Student: A tryptophan in a loop stands out at this site on the target, a transcriptional regulator from Actinomycetes, or possibly one domain of it.

The target sequence is: MSSSSAARRDAELENGGLDACEALSEPLSRVMVLLGRRWAGVVLSTLLHGPAYFNELKRRIPAISDRVLNDRLIEFAELGLVTRTIVDQGRVRVQYALTDHGAALRPAITELTRWAEEHLSPDE

The starting minibinder, 63 residues long, is: SRRTRLLIELDKAWSDFIRALLRRLREAAASGKATREEVARIVREVLRAYARRVRRILEEAEQ

Here is the predicted structure of the unmutated complex.
């Protein structure tokens, strides 16, 4: 009795759980947590248009506080999606830019949008 | 400003989309129900809802 029913249930759980664990890898989960934080998507989208200084990001996102913007940029840098570069042209400023890994998110976001527009009708 | 309100609404839609997707995938992993087909279904459902919400936000901004 124990071998037939329990074994089937264990196999089903492990197979289903392993598939979900495979789909939600540790790196993907970390990126998703960050991307779901306030202003993360807007900051990322803004940097997709090119490198920017801190104050330029603030001007483009007027509702963001200095602390939140700084936290997002630190968090992106910790995941390897953003780099900080010190630029000295008479005044020392910090410029933020997407790494190759960060910029690689643009095609994924673009493809999700295209897919939605092509395959999802307005609700009827 | 109008632009600021639009950014706030789009940011909220994006954050809600990502958090919903993460929550559903974690629940599926914990329940043991997440085949590859079920994961694809979850992604499709959450993405469809996000696309509709973004469309509504953009349409309302045009008024």
């Amino acid at each position: 009795m124990s071998s037939s029913s329990a074994a089937r249930r264990d196999a089903e759980l492990e197979n289903g759980g392993l598939d979900a664990c495979e789909a939600l890898s540790e790196p993907l989960s970390r990126v998703m947590v960050l991307l779901g934080r306030r202003w993360a998507g807007v900051v990322l989208s803004t940097l997709l248009h090119g490198p920017a200084y801190f104050n330029e990001l603030k001007r483009r996102i007027p509702a963001i506080s200095d602390r939140v913007l700084n936290d997002r940029l630190i968090e992106f840098a910790e995941l390897g999606l953003v780099t900080r570069t010190i630029v000295d042209q008479g005044r020392v400023r910090v410029q933020y830019a997407l790494t190759d890994h960060g910029a690689a998110l643009r095609p994924a976001i673009t493809e999700l949008t295209r897919w939605a527009e092509e395959h999802l009708s307005p609700d009827e | 400003s109008r632009r600021t309100r639009l950014l706030i609404e789009l940011d909220k839609a994006w954050s809600d989309f990502i958090r919903a997707l993460l929550r559903r995938l974690r629940e599926a992993a914990a329940s043991g129900k997440a085949t590859r087909e079920e994961v694809a279904r979850i992604v499709r459902e959450v993405l469809r809802a996000y696309a509709r919400r973004v469309r509504r936000i953009l349409e309302e901004a045009e008024q």

How do they meet?

Tutor: That tryptophan is the target's W39, which touches I8 and D11 on the binder's first helix. Further along that helix, L22 rests against target L24, M32 and V33, while the second helix reaches target W115 and L120. All the structures and effects on binding here are computed predictions, not measurements. Each trial alters the template, meaning the best design so far.

Student: Is binding lost with I8->E/R26->D/R44->W?

Tutor: Yes, predicted binding declines sharply. In the template, binder I8 touches target W39 and A63, binder R26 hydrogen-bonds to target S29, and binder R44 lies against target W115. The variant cannot be placed reliably. A charge may suit the surface of W39 poorly, but any of the three substitutions could be responsible.

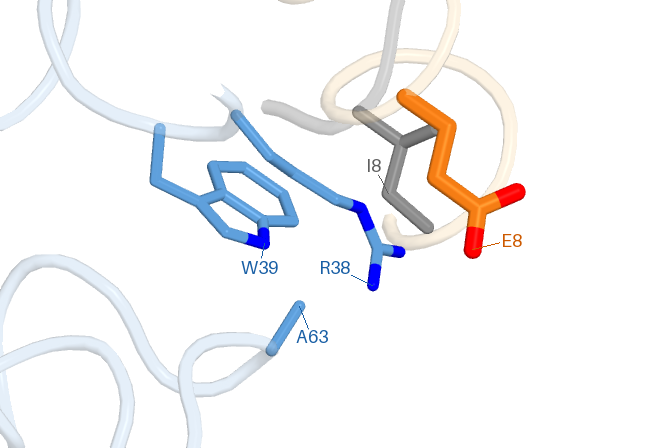
Binder I8->E beside target R38, W39 and A63, with the old side chain gray, the new one orange and target residues blue. In every panel, a dashed line is a polar contact in that particular model; the text goes by what most predictions agree on, which may be fewer bonds.

Student: True or false: with L22->W/R36->F/R52->K, the binder no longer binds as well as the template.

Tutor: True, it is predicted to bind less well. The tryptophan keeps target L24 and M32 but trades V33 for L28 and S29. Binder R26 loses its bond to target S29, and binder A29 leaves target A20. Positions 36 and 52 on the second helix make no lasting contact before or after, so crowding by the large ring is a plausible cause.

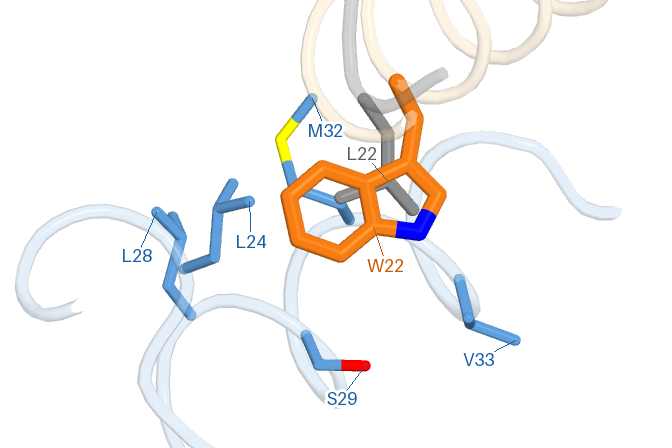
Binder L22->W among target L24, L28, S29, M32 and V33.

Student: Is complex formation favoured or disfavoured by A51->V?

Tutor: Favoured, in the prediction, and V51 enters the template. The alanine, on the second helix, only grazes target A116 and L120, and valine has no consistent contact, so the contacts don't explain the gain.

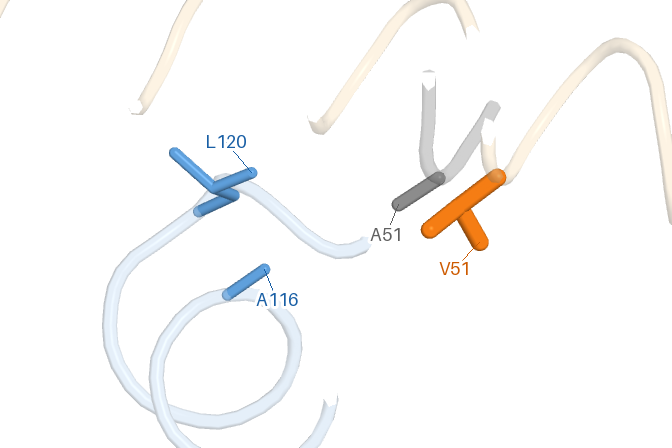
Binder A51->V near target A116 and L120.

Student: Does F17->V cost any binding?

Tutor: Yes, modelled binding declines. The ring on the first helix brushes target L112, whereas valine makes no lasting contact, and binder D11 loses touch with target V42. The larger side chain may help seat this helix.

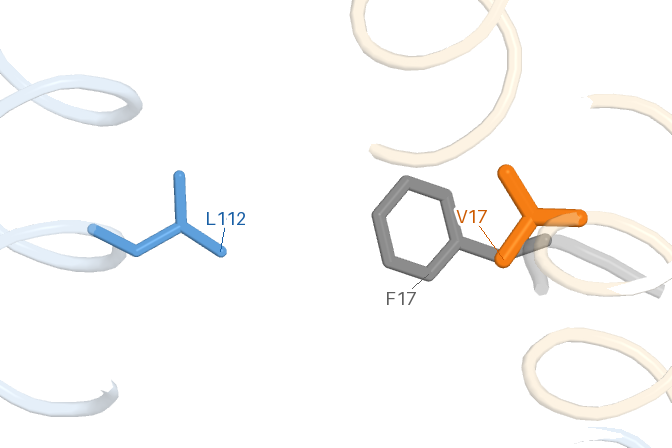
Binder F17->V near target L112.

Student: True or false: A29->V/A34->G/V46->T leaves the binder weaker than the template.

Tutor: False; it is expected to bind better, and all three are carried forward. Binder position 29 goes from skimming target C21 to resting against A20 and C21. In the binder's loop, G34 turns a faint contact with target A20 into a hydrogen bond between backbones, perhaps through glycine's flexibility. Binder position 46 stays off the interface, while V51 gains target L120. No single substitution can take the credit.

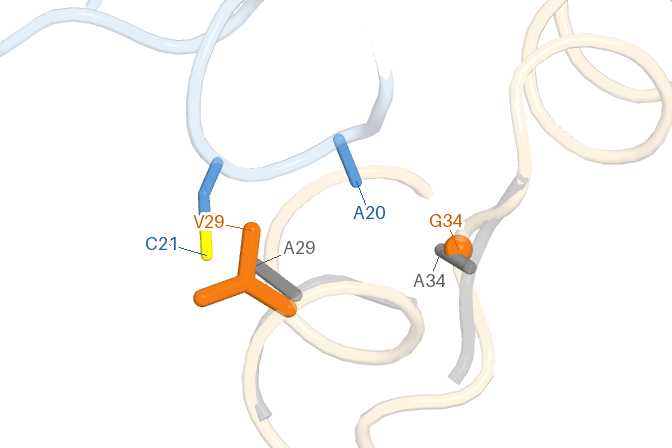
Binder A29->V/A34->G beside target A20 and C21, with the old binder laid onto the new pose.

Student: Does K12->E/R19->Q/R44->E favour or disfavour the complex?

Tutor: It strongly disfavours the predicted complex. Binder Q19 keeps the hydrogen bond to the backbone of target G36 but lacks arginine's snug fit there. Binder position 44 loses target W115, and binder L22 loses target L24. Binder position 12 has no steady partner either way. A new salt bridge from binder D11 to target R38 doesn't make up the difference, which suggests that the long arginine side chains provide useful contact surface.

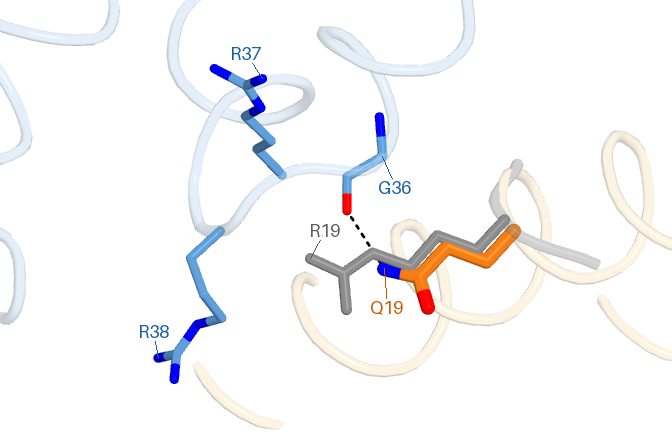
Binder R19->Q beside target G36, R37 and R38.

Student: Is binding lost with E62->A?

Tutor: No, predicted binding is preserved, and the template stays as it is. Neither side chain engages the target from this end of the second helix. Binder V51 loses target L120 at no apparent cost.

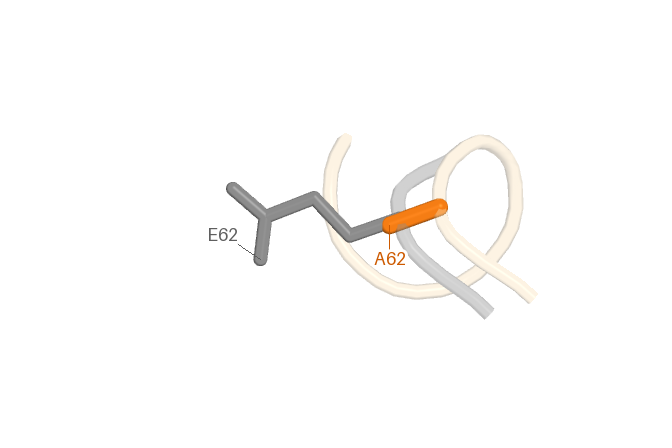
Binder E62->A, with no target residue close enough to be drawn.

Student: True or false: with R55->K, the binder holds the target less well.

Tutor: True, by the computed result. Arginine on the second helix lightly touches target S121, while lysine, equally charged but shorter, has no regular partner. Binder V51 again loses target L120, but that was harmless in the previous trial, so the contacts explain little.

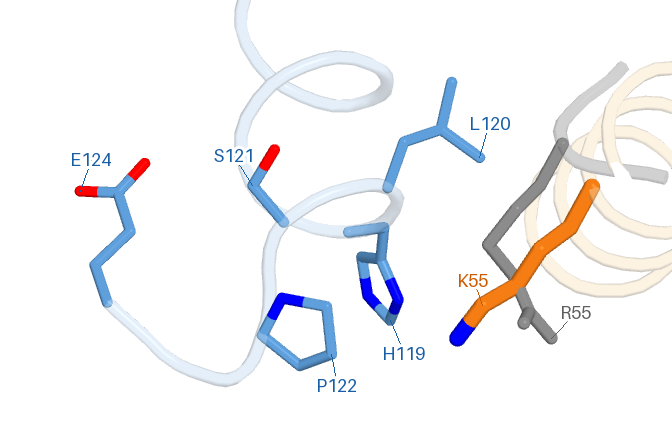
Binder R55->K near target H119, L120, S121, P122 and E124.

Student: Is complex formation favoured or disfavoured by S15->G/V39->L/R48->Q?

Tutor: Heavily disfavoured, according to the prediction. In the template, these positions respectively hydrogen-bond to the backbone of target G36, touch target A20 and lean on target L120. The variant has no trustworthy arrangement to compare. Glycine may loosen the first helix, though its effect isn't isolated.

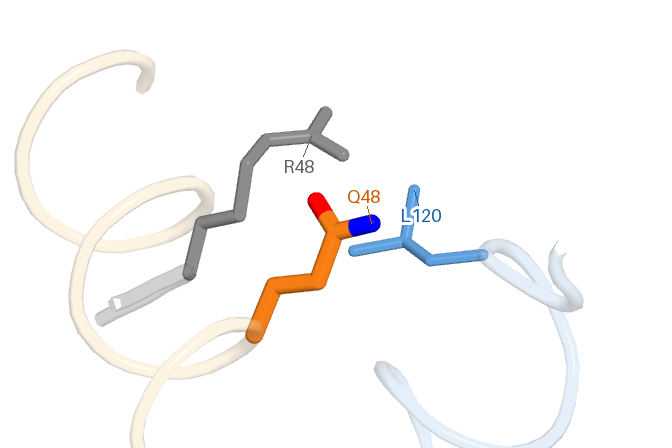
Binder R48->Q beside target L120.

Student: Does binding fall with R3->E/S15->T/E59->R?

Tutor: No, it is predicted to rise, and all three join the template. Binder position 3 gives up its hydrogen bond to the backbone of target R60. Binder T15 nestles against target G36 in place of serine's hydrogen bond, and binder position 59 stays out of contact. Binder W14 now presses against target L35, while binder L47 loses target L112. Threonine's methyl group may suit the surface that a glycine leaves open, but the gain belongs to the set.

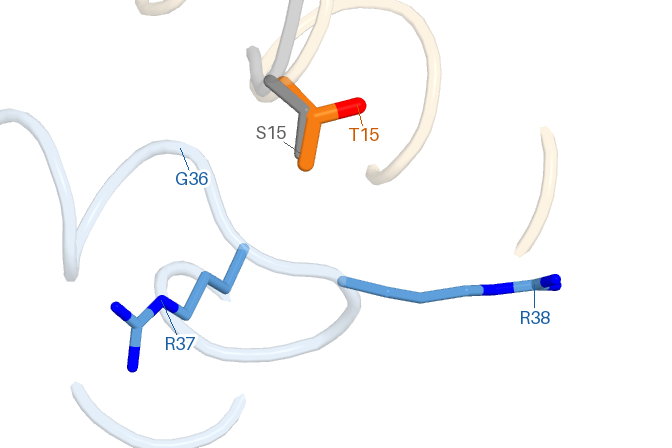
Binder S15->T beside target G36, R37 and R38.

Student: True or false: L22->F binds less well than the template.

Tutor: True, and the predicted loss is large. Phenylalanine retains target L24, M32 and V33 and adds S29, but binder R26 loses its hydrogen bond to that serine, as in the tryptophan variant. An aromatic ring seems to crowd this spot. Binder R36 gains a salt bridge to target E22, and binder V39 reaches target L18, without rescuing the design.

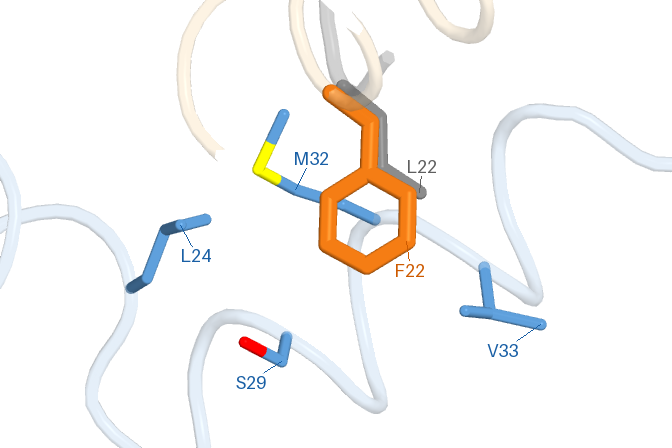
Binder L22->F among target L24, S29, M32 and V33.

Student: Is the complex favoured or disfavoured by T15->Y/L22->W/L47->M?

Tutor: Strongly disfavoured in the modelling. The template has T15 against target G36, L22 in its hydrophobic patch, and L47 against target W115 and A116. The variant's placement is too uncertain to give new contacts. Excess bulk at binder position 22 would fit the earlier trials, and tyrosine may also be too large beside the target's backbone.

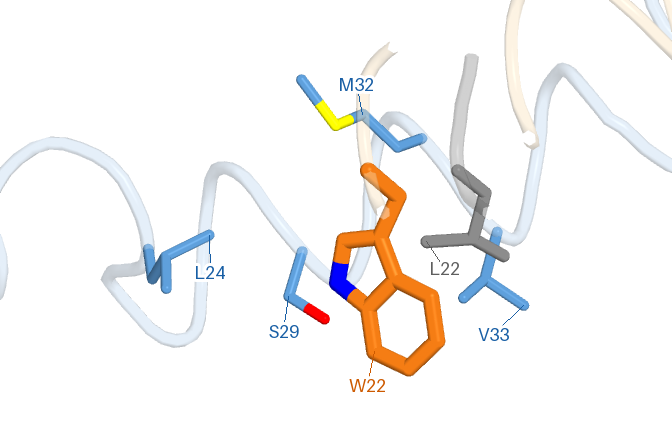
Binder L22->W among target L24, S29, M32 and V33.

Student: Is binding lost with L22->N?

Tutor: Yes, computed binding drops steeply. Asparagine still touches target M32 and adds a hydrogen bond to its backbone, but lets go of target L24 and V33. It is close to leucine in size, so this patch appears to need a nonpolar side chain as well as a good fit.

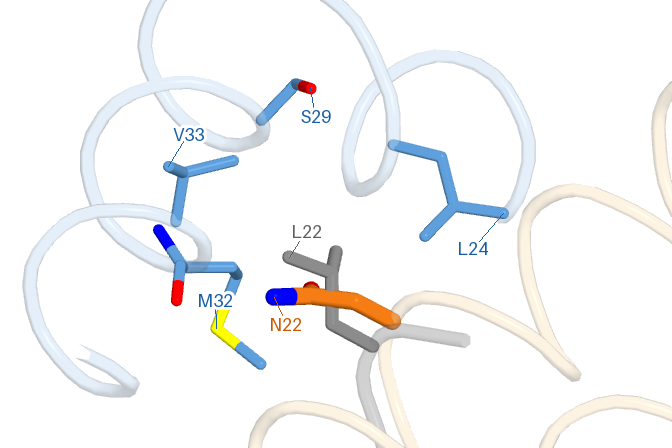
Binder L22->N among target L24, S29, M32 and V33.

Student: True or false: T4->I/L25->V/R55->H weakens binding.

Tutor: True, predicted binding is much weaker. Binder position 4 goes from grazing target P62 and A63 to firm contact with P62, and binder V25 keeps target L24 while adding A20. However, binder L22 loses target L24, and binder position 55 loses its faint contacts with target S121 and P122. Both losses echo earlier setbacks, though neither is isolated here.

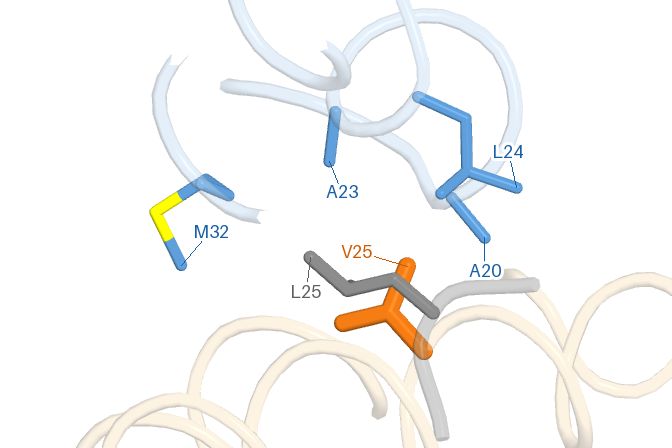
Binder L25->V near target A20, A23, L24 and M32.

Student: Does I8->L favour or disfavour complex formation?

Tutor: Neither; predicted formation is about the same, and the template keeps I8. Leucine loses target A63 but retains W39, which suggests that covering the tryptophan with a hydrophobic side chain is this position's main job.

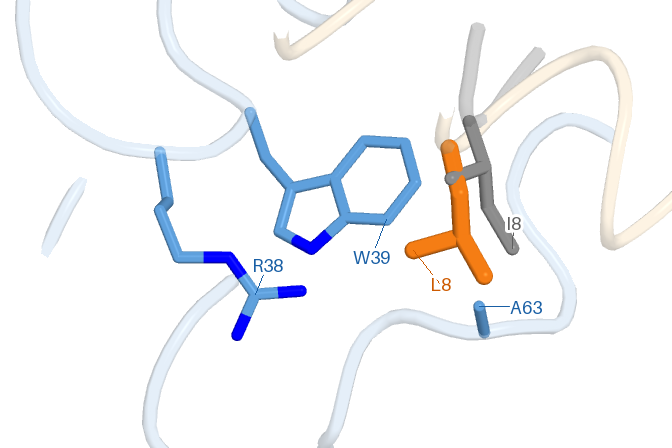
Binder I8->L beside target R38, W39 and A63.

Student: Is any binding lost with R36->H?

Tutor: Yes, it is expected to decline. In the current template, binder R36 hydrogen-bonds to the backbone of target G17 and lies along G17, L18 and D19. Histidine keeps none of this, probably for lack of reach. Binder R44 also loses target W115.

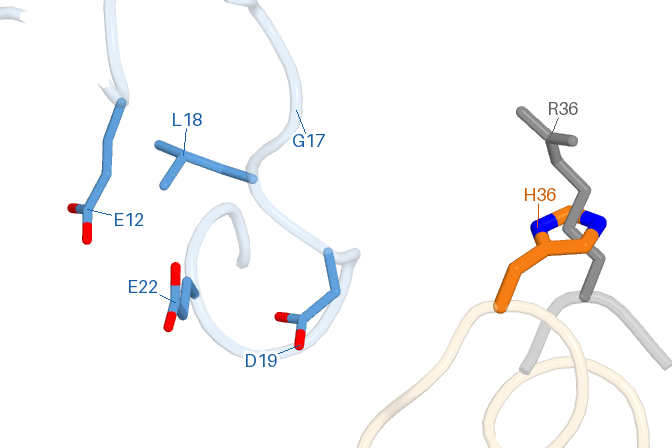
Binder R36->H near target E12, G17, L18, D19 and E22.

Student: True or false: with R48->K, the binder no longer matches the template.

Tutor: False; it is predicted to bind about as well, and the template keeps R48. Both side chains rest on target L120, presumably through their long hydrocarbon stems. New contacts from binder V51 to target A116 and from binder R52 to target E124 bring no clear benefit.

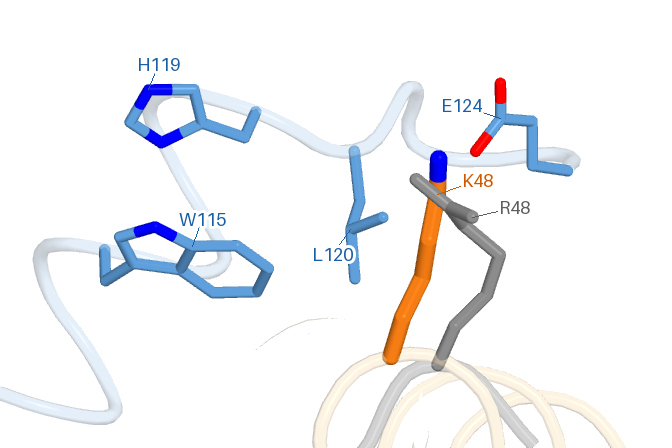
Binder R48->K near target W115, H119, L120 and E124.

Student: Which design comes out best overall?

Tutor: The one carrying R3->E/S15->T/A29->V/A34->G/V46->T/A51->V/E59->R. It is predicted to bind far better than the starting design, with a confidently modelled interface.

Its sequence is: SRETRLLIELDKAWTDFIRALLRRLREAVASGKGTREEVARIVRETLRAYVRRVRRILREAEQ

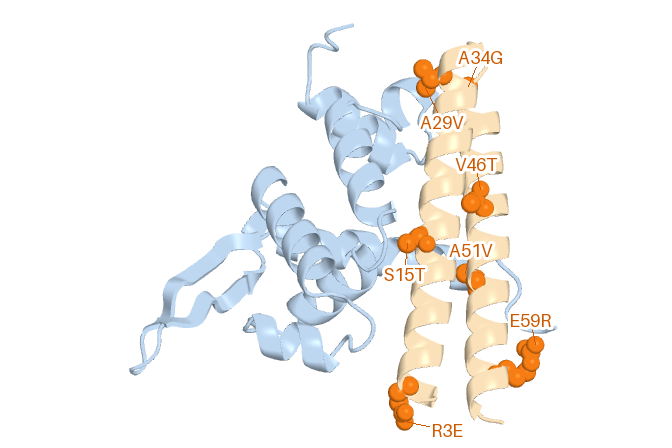
The whole final complex, with the target pale blue, the binder pale orange and side chains that differ from the start as orange spheres.

Student: So what does this target want from a binder?

Tutor: The predictions favour a largely hydrophobic first helix face, secured by hydrogen bonds. Binder L7 and I8 cover target W39, and leucine also serves at position 8. Binder D11, W14 and R19 bond to the backbone of target W39, L35 and G36 respectively, with the small T15 against that glycine. Binder I18, L21, L22 and L25 cover the patch around target L24 and M32, bordered by the bond from binder R26 to target S29. Several of these positions are never varied, so their roles rest on modelled contacts alone.

Around the binder's loop, the favoured arrangement has V29 and G34 against target A20, and the long R36 reaching target G17 to D19. Further along the second helix, R44 and L47 meet target W115, and arginine or lysine at 48 meets target L120. Binder F17, V51 and R55 are also preferred, despite little direct contact.

The predictions argue most clearly against an aromatic residue or the polar asparagine at binder position 22, where leucine beats every replacement tried. They also discourage shortening binder F17, R36 or R55, or accepting a new salt bridge or hydrogen bond at the expense of the fit around target L24 and S29.